Client: The target is a phosphoribosyltransferase domain-containing protein from Sphingomonadales, or possibly one domain of it.

Its sequence is: MDISHESLHGQDITILGPYRPWRYHKEQGGDGSNYPSHSGRILDLKDSKAEGIDYFCTFISPRIGRYSLVAAVPSHDPAKTVSGIKSLAAKLEAAVNCKNVSSLVVRHTKIQKLADGGNRSVDIHLGSIAIENAEPIAGHSILLLDDVMTTGNSLLACRKLLLDAGADLVKCVALGRTTY

The starting minibinder, 66 residues long, is: QTLIEQELDAALRYIEALLFEYEETGDQKIRKKLISSIEYYIKKYSNHSIFVEHMEEILAEVEAMQ

Predicted starting complex, target first:
Amino acid sequence: MDISHESLHGQDITILGPYRPWRYHKEQGGDGSNYPSHSGRILDLKDSKAEGIDYFCTFISPRIGRYSLVAAVPSHDPAKTVSGIKSLAAKLEAAVNCKNVSSLVVRHTKIQKLADGGNRSVDIHLGSIAIENAEPIAGHSILLLDDVMTTGNSLLACRKLLLDAGADLVKCVALGRTTY
Amino acid sequence: QTLIEQELDAALRYIEALLFEYEETGDQKIRKKLISSIEYYIKKYSNHSIFVEHMEEILAEVEAMQ
């Protein structure tokens, strides 16, 4: 893993490695034989393949530490309730002593343009996501997962909502960050 | 990583830094610079269609921020 840290809006985000888009890799004449292995595992996870989910579960499980809850960032599409990152959160719950609360972090509307011409993309995500029940969240430290970070706005929106629901601490982790 | 790929990464990181600054400040001079920089990179790297798709997605997101 080539782990890095980024500070977005004063918040530390842990990134487990670079993600080279598969379509770009092919455009440059690449194939599976020279595709970076970390990017390949992220693709496996995005396709809900065990090879991707188990790879990241094996890495994260011994590092879960003080985090008693785990949650996945919801899809941008409210109708898409199943994802590889949610499957990873469920696998972590099965593997270590933590609870998966991804079902409580719900995107209820498609992301909409702000009527007042808002310049804060986090606000767009905040308006589209809700915490359905604060009781299991209050007083806990939460590991918050996303598969590929682009701007980090979904991660930061989910983090804010979990803190507002009473979480003591939210650690943000993206499996990948886009590189070319 | 090739030299052109390093250029694309540098361009992406620059756009991300401008986007972050715009989100924090609401500065319309930064918004204008962000849009013009994205448009410049779309033209400059027009033969890198996947990178151009990424730049076009960011541009659409910025244009939705009024």
């Amino acid at each position: 893993m080539d782990i890095s840290h980024e500070s977005l809006h004063g918040q530390d985000i842990t990134i487990l490695g670079p993600y080279r888009p598969w379509r770009y890799h092919k455009e440059q004449g690449g194939d599976g034989s020279n595709y970076p292995s970390h990017s390949g595992r992220i693709l496996d996870l995005k396709d809900s393949k065990a090879e991707g989910i188990d790879y990241f579960c094996t890495f994260i499980s011994p590092r879960i530490g003080r985090y008693s809850l785990v949650a996945a960032v919801p899809s941008h599409d409210p109708a898409k309730t199943v994802s590889g990152i949610k499957s990873l959160a469920a696998k972590l719950e099965a593997a270590v002593n933590c609870k998966n609360v991804s079902s409580l972090v719900v995107r209820h509307t498609k992301i909409q343009k702000l009527a007042d011409g808002g310049n804060r993309s986090v606000d767009i995500h905040l308006g589209s996501i809700a915490i359905e029940n604060a009781e299991p969240i209050a007083g806990h430290s939460i590991l918050l997962l996303d598969d590929v970070m682009t701007t980090g706005n979904s991660l930061l929106a989910c983090r804010k909502l979990l803190l507002d629901a009473g979480a003591d601490l939210v650690k943000c982790v993206a499996l990948g960050r886009t590189t070319y | 990583q090739t030299l052109i790929e390093q250029e694309l990464d540098a361009a992406l990181r620059y756009i991300e830094a401008l986007l972050f600054e715009y989100e924090e400040t609401g500065d319309q001079k930064i918004r204008k610079k962000l849009i013009s920089s994205i448009e410049y990179y779309i033209k400059k790297y027009s033969n890198h269609s996947i990178f151009v798709e990424h730049m076009e997605e960011i541009l659409a997101e910025v244009e939705a921020m009024q």

Where does it sit?

Consultant: Binder helices 1 and 3 face a site that includes the target's loop from Arg177 to Tyr180, its helical Arg23 and Tyr24, and its His9 and Asn153. Every structure and every effect on binding here is computed rather than measured.

Client: The first round changes binder Glu24 to Asp. This helix 1 glutamate hydrogen-bonds to target His9. What happens?

Consultant: Predicted affinity is essentially unchanged, so Glu24 stays. The shorter aspartate only grazes His9, which suggests that the bond contributes little.

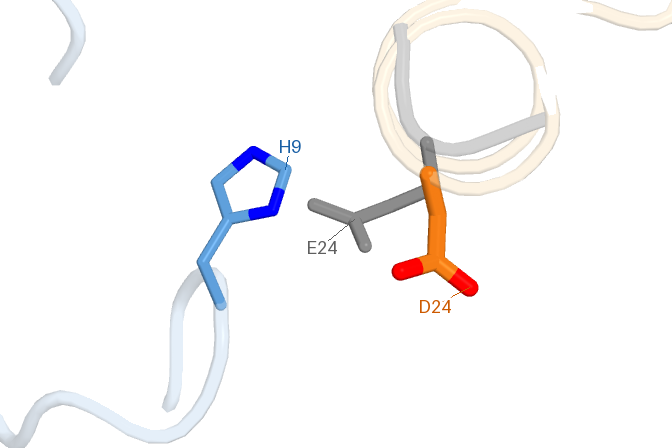
Binder Glu24 to Asp beside target His9, with the old side chain gray, the new one orange and target residues blue. In every panel, a dashed line is a polar contact in that particular model; only those that persist from model to model count as bonds in the text.

Client: What about Glu23 to Gln, next door? The glutamate hydrogen-bonds to target Ser121 and Asn153.

Consultant: The variant is superior by the score and becomes the best design so far. Gln23 only brushes target Asn153 and Leu156, but binder Leu12 gains contact with target Thr178 and binder Glu61 bonds to target Thr151, while binder Ser49 and Ala64 lose contacts. Removing the charge may let the helices settle more favorably.

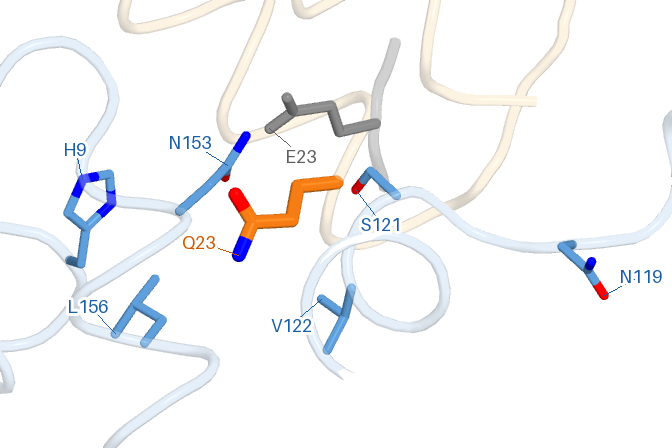
Binder Glu23 to Gln, with target Ser121, Asn153 and Leu156.

Client: Next come Arg13 to Glu and Ile50 to Gly. In helix 1, Arg13 lies against target Arg177 despite their like charges; in helix 3, Ile50 rests on target Arg23 and Tyr24.

Consultant: The predicted effect is strongly negative, and neither is kept. The binder cannot be placed reliably. Glycine removes a hydrophobic side chain and tends to weaken helices, but either replacement could be responsible.

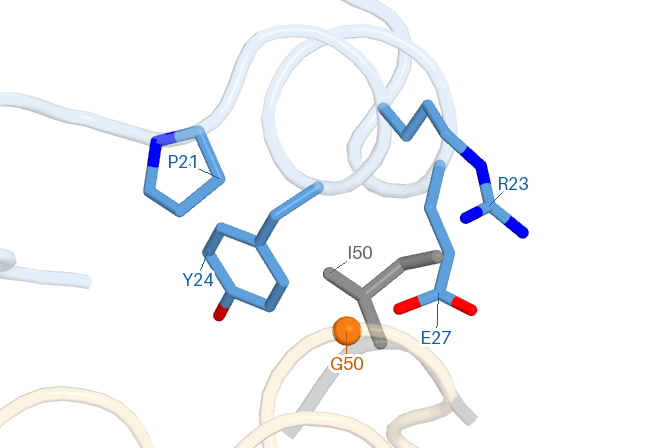
Binder Ile50 to Gly, laid onto the earlier pose near target Arg23 and Tyr24.

Client: And Ile50 to Val alone, against those same target residues?

Consultant: The two are about level by the score, so Ile50 remains. Valine still contacts both, so a smaller branched hydrophobic side chain seems sufficient.

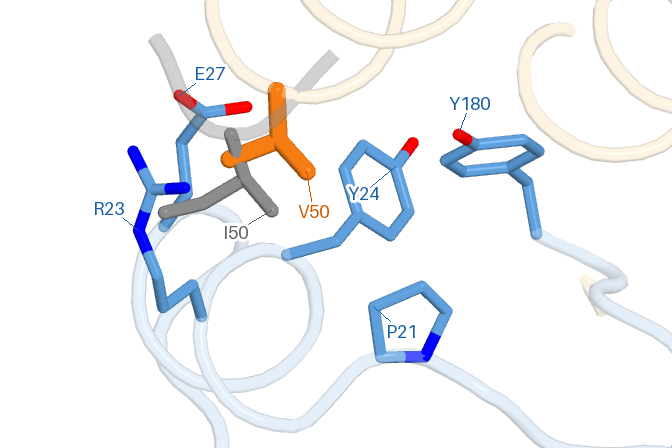
Binder Ile50 to Val, with target Pro21, Arg23 and Tyr24.

Client: How do Phe51 to Ile and Gln66 to Val fare together? Phe51, in helix 3, leans on target Tyr180, and the binder's terminal Gln66 skims target Asn119 and Arg120.

Consultant: Predicted affinity decreases sharply, and both are dropped. No dependable arrangement of the complex emerges. Losing the contact between aromatic rings is a plausible cause, though this round cannot separate the replacements.

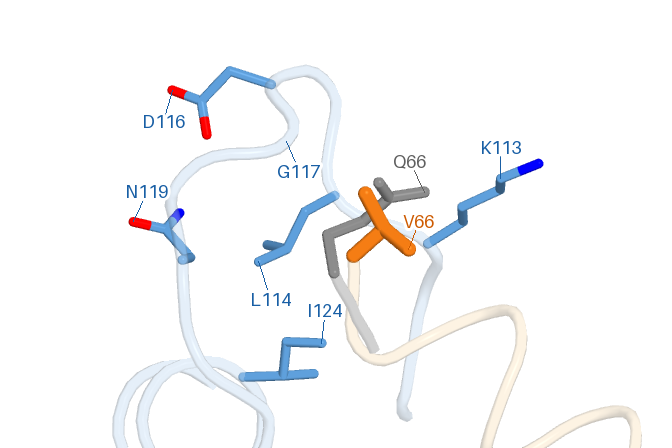
Binder Gln66 to Val, laid onto the earlier pose near target Lys113, Leu114 and Asn119.

Client: Then Asp9 to Asn with Ser49 to Thr? Asp9, in helix 1, hydrogen-bonds to target Thr179 and the Tyr180 backbone; Ser49, in helix 3, bonds to target Glu27.

Consultant: Predicted affinity increases, and both join the best design so far. Asn9 keeps the backbone bond, and Thr49 hardly reaches Glu27. Binder Arg13 takes over bonding to target Thr179, and binder Glu5 gains a bond to target Tyr24. That rearranged network may explain the gain, but neither replacement can be credited alone.

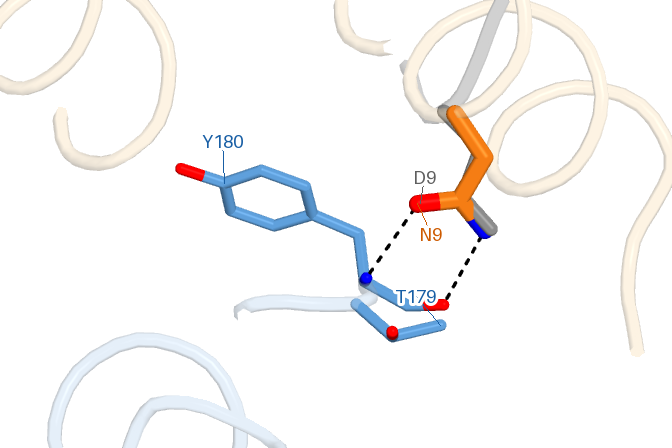
Binder Asp9 to Asn, with target Thr179 and Tyr180.

Client: What follows from Phe20 to Tyr with His54 to Ile? Phe20, in helix 1, contacts target Leu8, His9 and Leu156. His54, in helix 3, touches target Thr178 and hydrogen-bonds to Tyr180.

Consultant: This pair is far inferior by the score and is set aside. Tyr20 still meets target Leu8 and His9, but Ile54 makes only glancing contact, and binder Leu12 loses Tyr180. Isoleucine cannot supply histidine's hydrogen bond, which may loosen the hold on that loop.

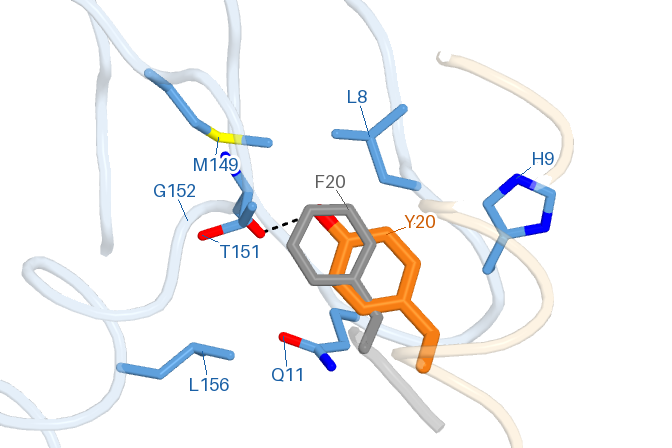
Binder Phe20 to Tyr, with target Leu8, His9 and Leu156.

Client: And Phe51 to Ser with Glu61 to Leu, both in helix 3? Phe51 meets target Tyr180, and Glu61 hydrogen-bonds to target Thr151.

Consultant: There is a large decrease in predicted affinity, so neither carries forward. The binder's placement becomes uncertain. Giving up an aromatic contact and a polar bond together may leave helix 3 poorly anchored.

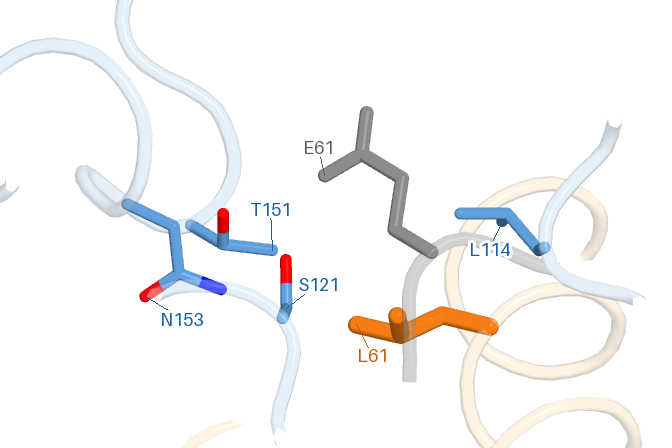
Binder Glu61 to Leu, with target Ser121, Thr151 and Asn153.

Client: What does Glu61 to Lys do by itself, given that bond to Thr151?

Consultant: Its predicted effect is negative, and Glu61 stays. Lysine finds no lasting partner, and the binder shifts, bringing its Gln23 and Glu24 against target Ser121 and Val122. The position probably prefers a hydrogen-bond acceptor or a negative charge.

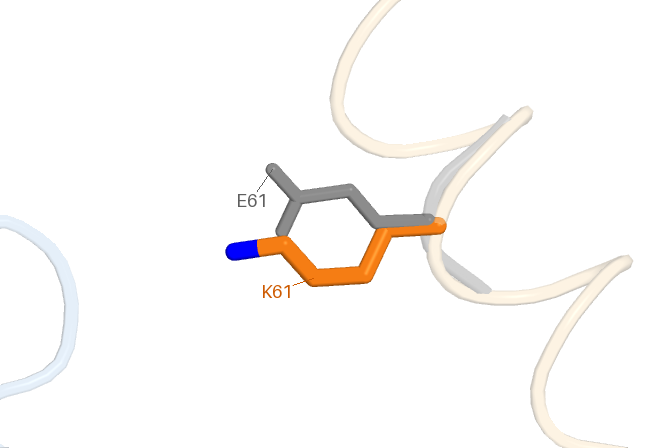
Binder Glu61 to Lys, with the old binder laid onto the new pose and no target residue near enough to draw.

Client: Next is Leu12 to Phe in helix 1. The leucine nestles against target Thr178 and Tyr180.

Consultant: By the score it is far inferior, so leucine is retained. Phenylalanine reaches target Thr150 and Tyr180, but the binder moves, and its Glu5 and Arg13 lose their bonds to target Tyr24 and Thr179. The ring is probably too bulky here.

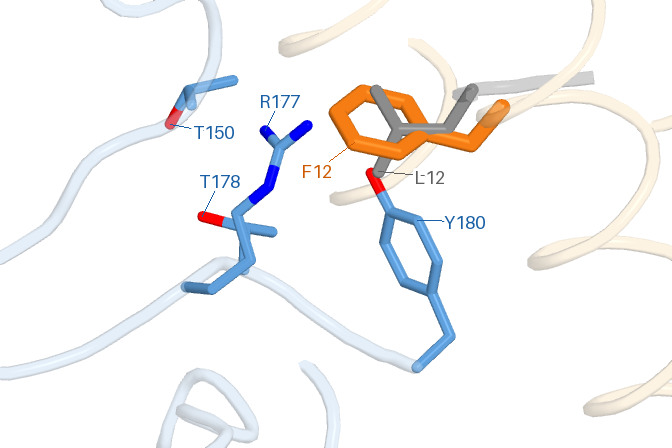
Binder Leu12 to Phe, with target Thr150, Thr178 and Tyr180.

Client: What about Phe51 to Ile alone, at its contact with target Tyr180?

Consultant: Predicted affinity decreases greatly, and Phe51 stays. Isoleucine touches target Tyr24 and Tyr180, but the binder shifts, separating its Leu12 from target Thr178 and costing its Gln23 a bond to target Asn153. Hydrophobic character alone seems insufficient; the flat ring probably matters. This replacement could also account for the earlier result with Gln66 to Val.

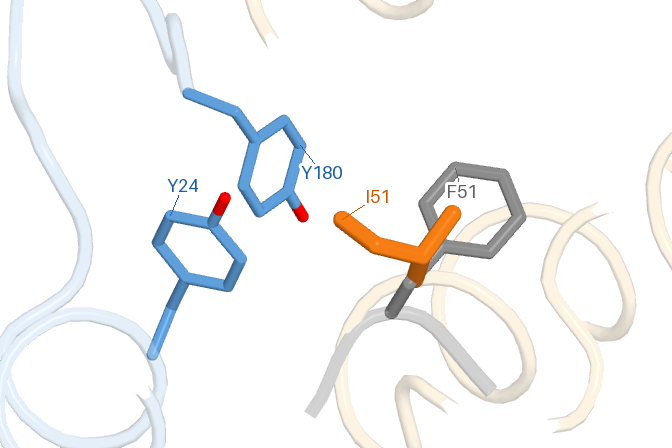
Binder Phe51 to Ile, with target Tyr24 and Tyr180.

Client: Now Phe20 to Tyr comes with Leu34 to Ala. Phe20 contacts target Leu8, His9 and Leu156, while Leu34, in binder helix 2, has no consistent target contact.

Consultant: The predicted effect is strongly positive, making this the best design so far. Tyr20 hydrogen-bonds to target Asp12 and the His9 backbone while still touching Leu156. The binder repositions, and its Leu12, Ile15 and Glu16 gain contact with target Thr150, Thr151 and His9, respectively. The new hydroxyl is a tempting explanation, but tyrosine makes no such bonds when paired with Ile54, and Ala34 may act indirectly. Credit belongs to the pair.

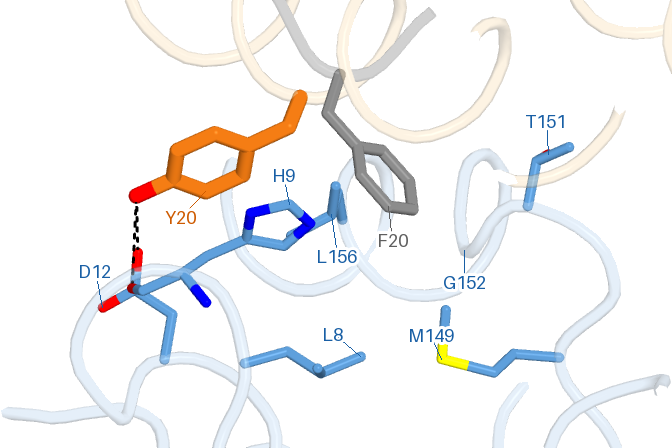
Binder Phe20 to Tyr, with target His9, Asp12 and Leu156.

Client: What happens with Asn9 to Asp and Gln23 to Glu, the starting residues? Asn9 lies along target Thr179 and bonds to the Tyr180 backbone; Gln23 now bonds to the side chain and backbone of target Asn153 and touches Leu156.

Consultant: The result is far inferior by the score, so both amides stay. Asp9 still bonds to the loop, but Glu23 moves to target His9, Arg120 and Ser121, and binder Leu12 loses target Thr150 and Thr178. Glutamate lacks glutamine's side-chain hydrogen-bond donor, which may explain its leaving Asn153, although Asp9 could contribute to the decline.

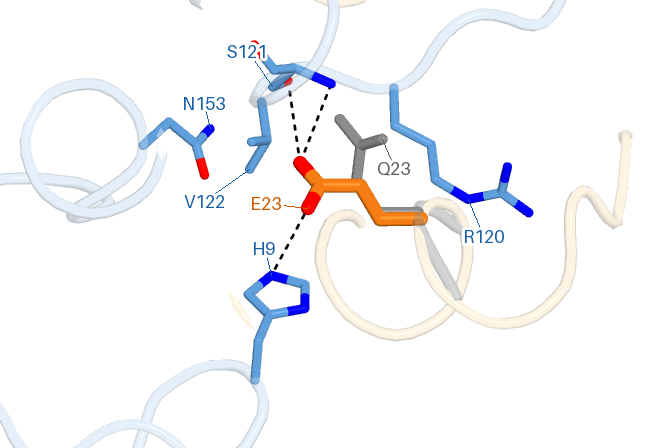
Binder Gln23 to Glu, with the old binder laid onto the new pose near target His9, Arg120, Ser121 and Asn153.

Client: And Glu53 to Lys? This helix 3 glutamate forms a salt bridge with target Arg23.

Consultant: Predicted affinity decreases, and Glu53 is kept. Lysine puts a positive charge beside Arg23, probably turning attraction into repulsion. Binder Ile15, Glu16 and Leu19 also lose contacts.

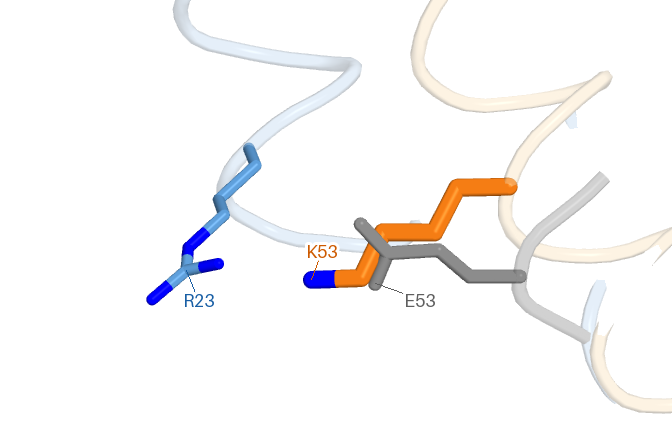
Binder Glu53 to Lys, with target Arg23.

Client: How about Glu16 to Leu with Gln23 to Asn? Glu16, in helix 1, forms a salt bridge with target Arg177 and touches His9 and Thr151; Gln23 bonds to target Asn153.

Consultant: The predicted effect is large and negative, and neither is adopted. In a shifted complex, Leu16 retains only Thr151, and Asn23 lies against target His9. The lost salt bridge and the amide's shorter reach are both plausible causes.

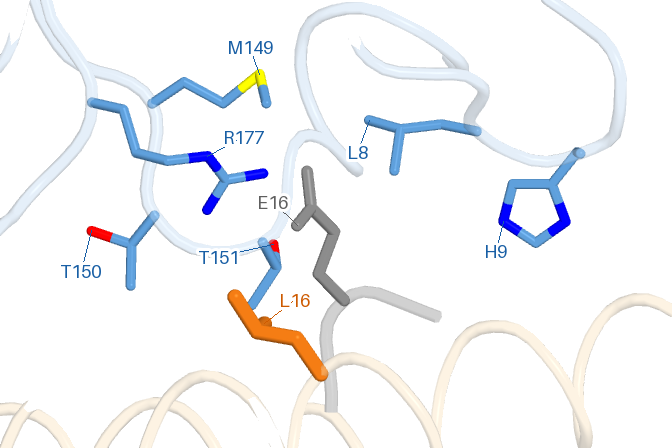
Binder Glu16 to Leu, with target His9, Thr151 and Arg177.

Client: Which design is best overall?

Consultant: The one carrying Asp9 to Asn, Phe20 to Tyr, Glu23 to Gln, Leu34 to Ala and Ser49 to Thr. It is far superior to the start by the score, and its interface is predicted with confidence.

Its sequence is: QTLIEQELNAALRYIEALLYEYQETGDQKIRKKAISSIEYYIKKYSNHTIFVEHMEEILAEVEAMQ

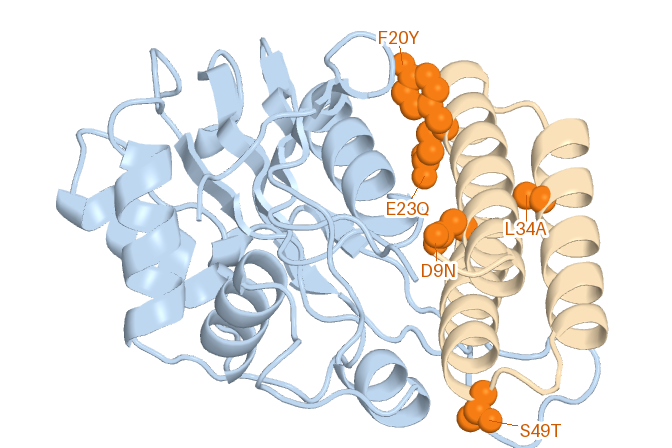
The whole final complex, with the target pale blue, the binder pale orange and side chains that differ from the start as orange spheres.

Client: So what does this target want from a binder?

Consultant: Around target Tyr180, the predictions favor an aromatic ring at binder position 51, leucine at 12 and probably a hydrogen-bonding histidine at 54, supported by binder Glu5, Asn9 and Arg13. Further along helix 1, they favor neutral glutamine at 23, facing target Asn153, and tyrosine at 20, facing target His9 and Asp12, at least alongside binder Ala34.

They also favor binder glutamates opposite target arginines: Glu53 with Arg23, probably Glu16 with Arg177, and Glu61, which in the final complex pairs with Arg107 and bonds to target His76 and Ser154. Binder position 50 accepts isoleucine or valine, and 24 accepts either acid. The predictions argue against lysine at 53 or 61, a bulky ring at 12, a negative charge at 23 and removing the ring at 51.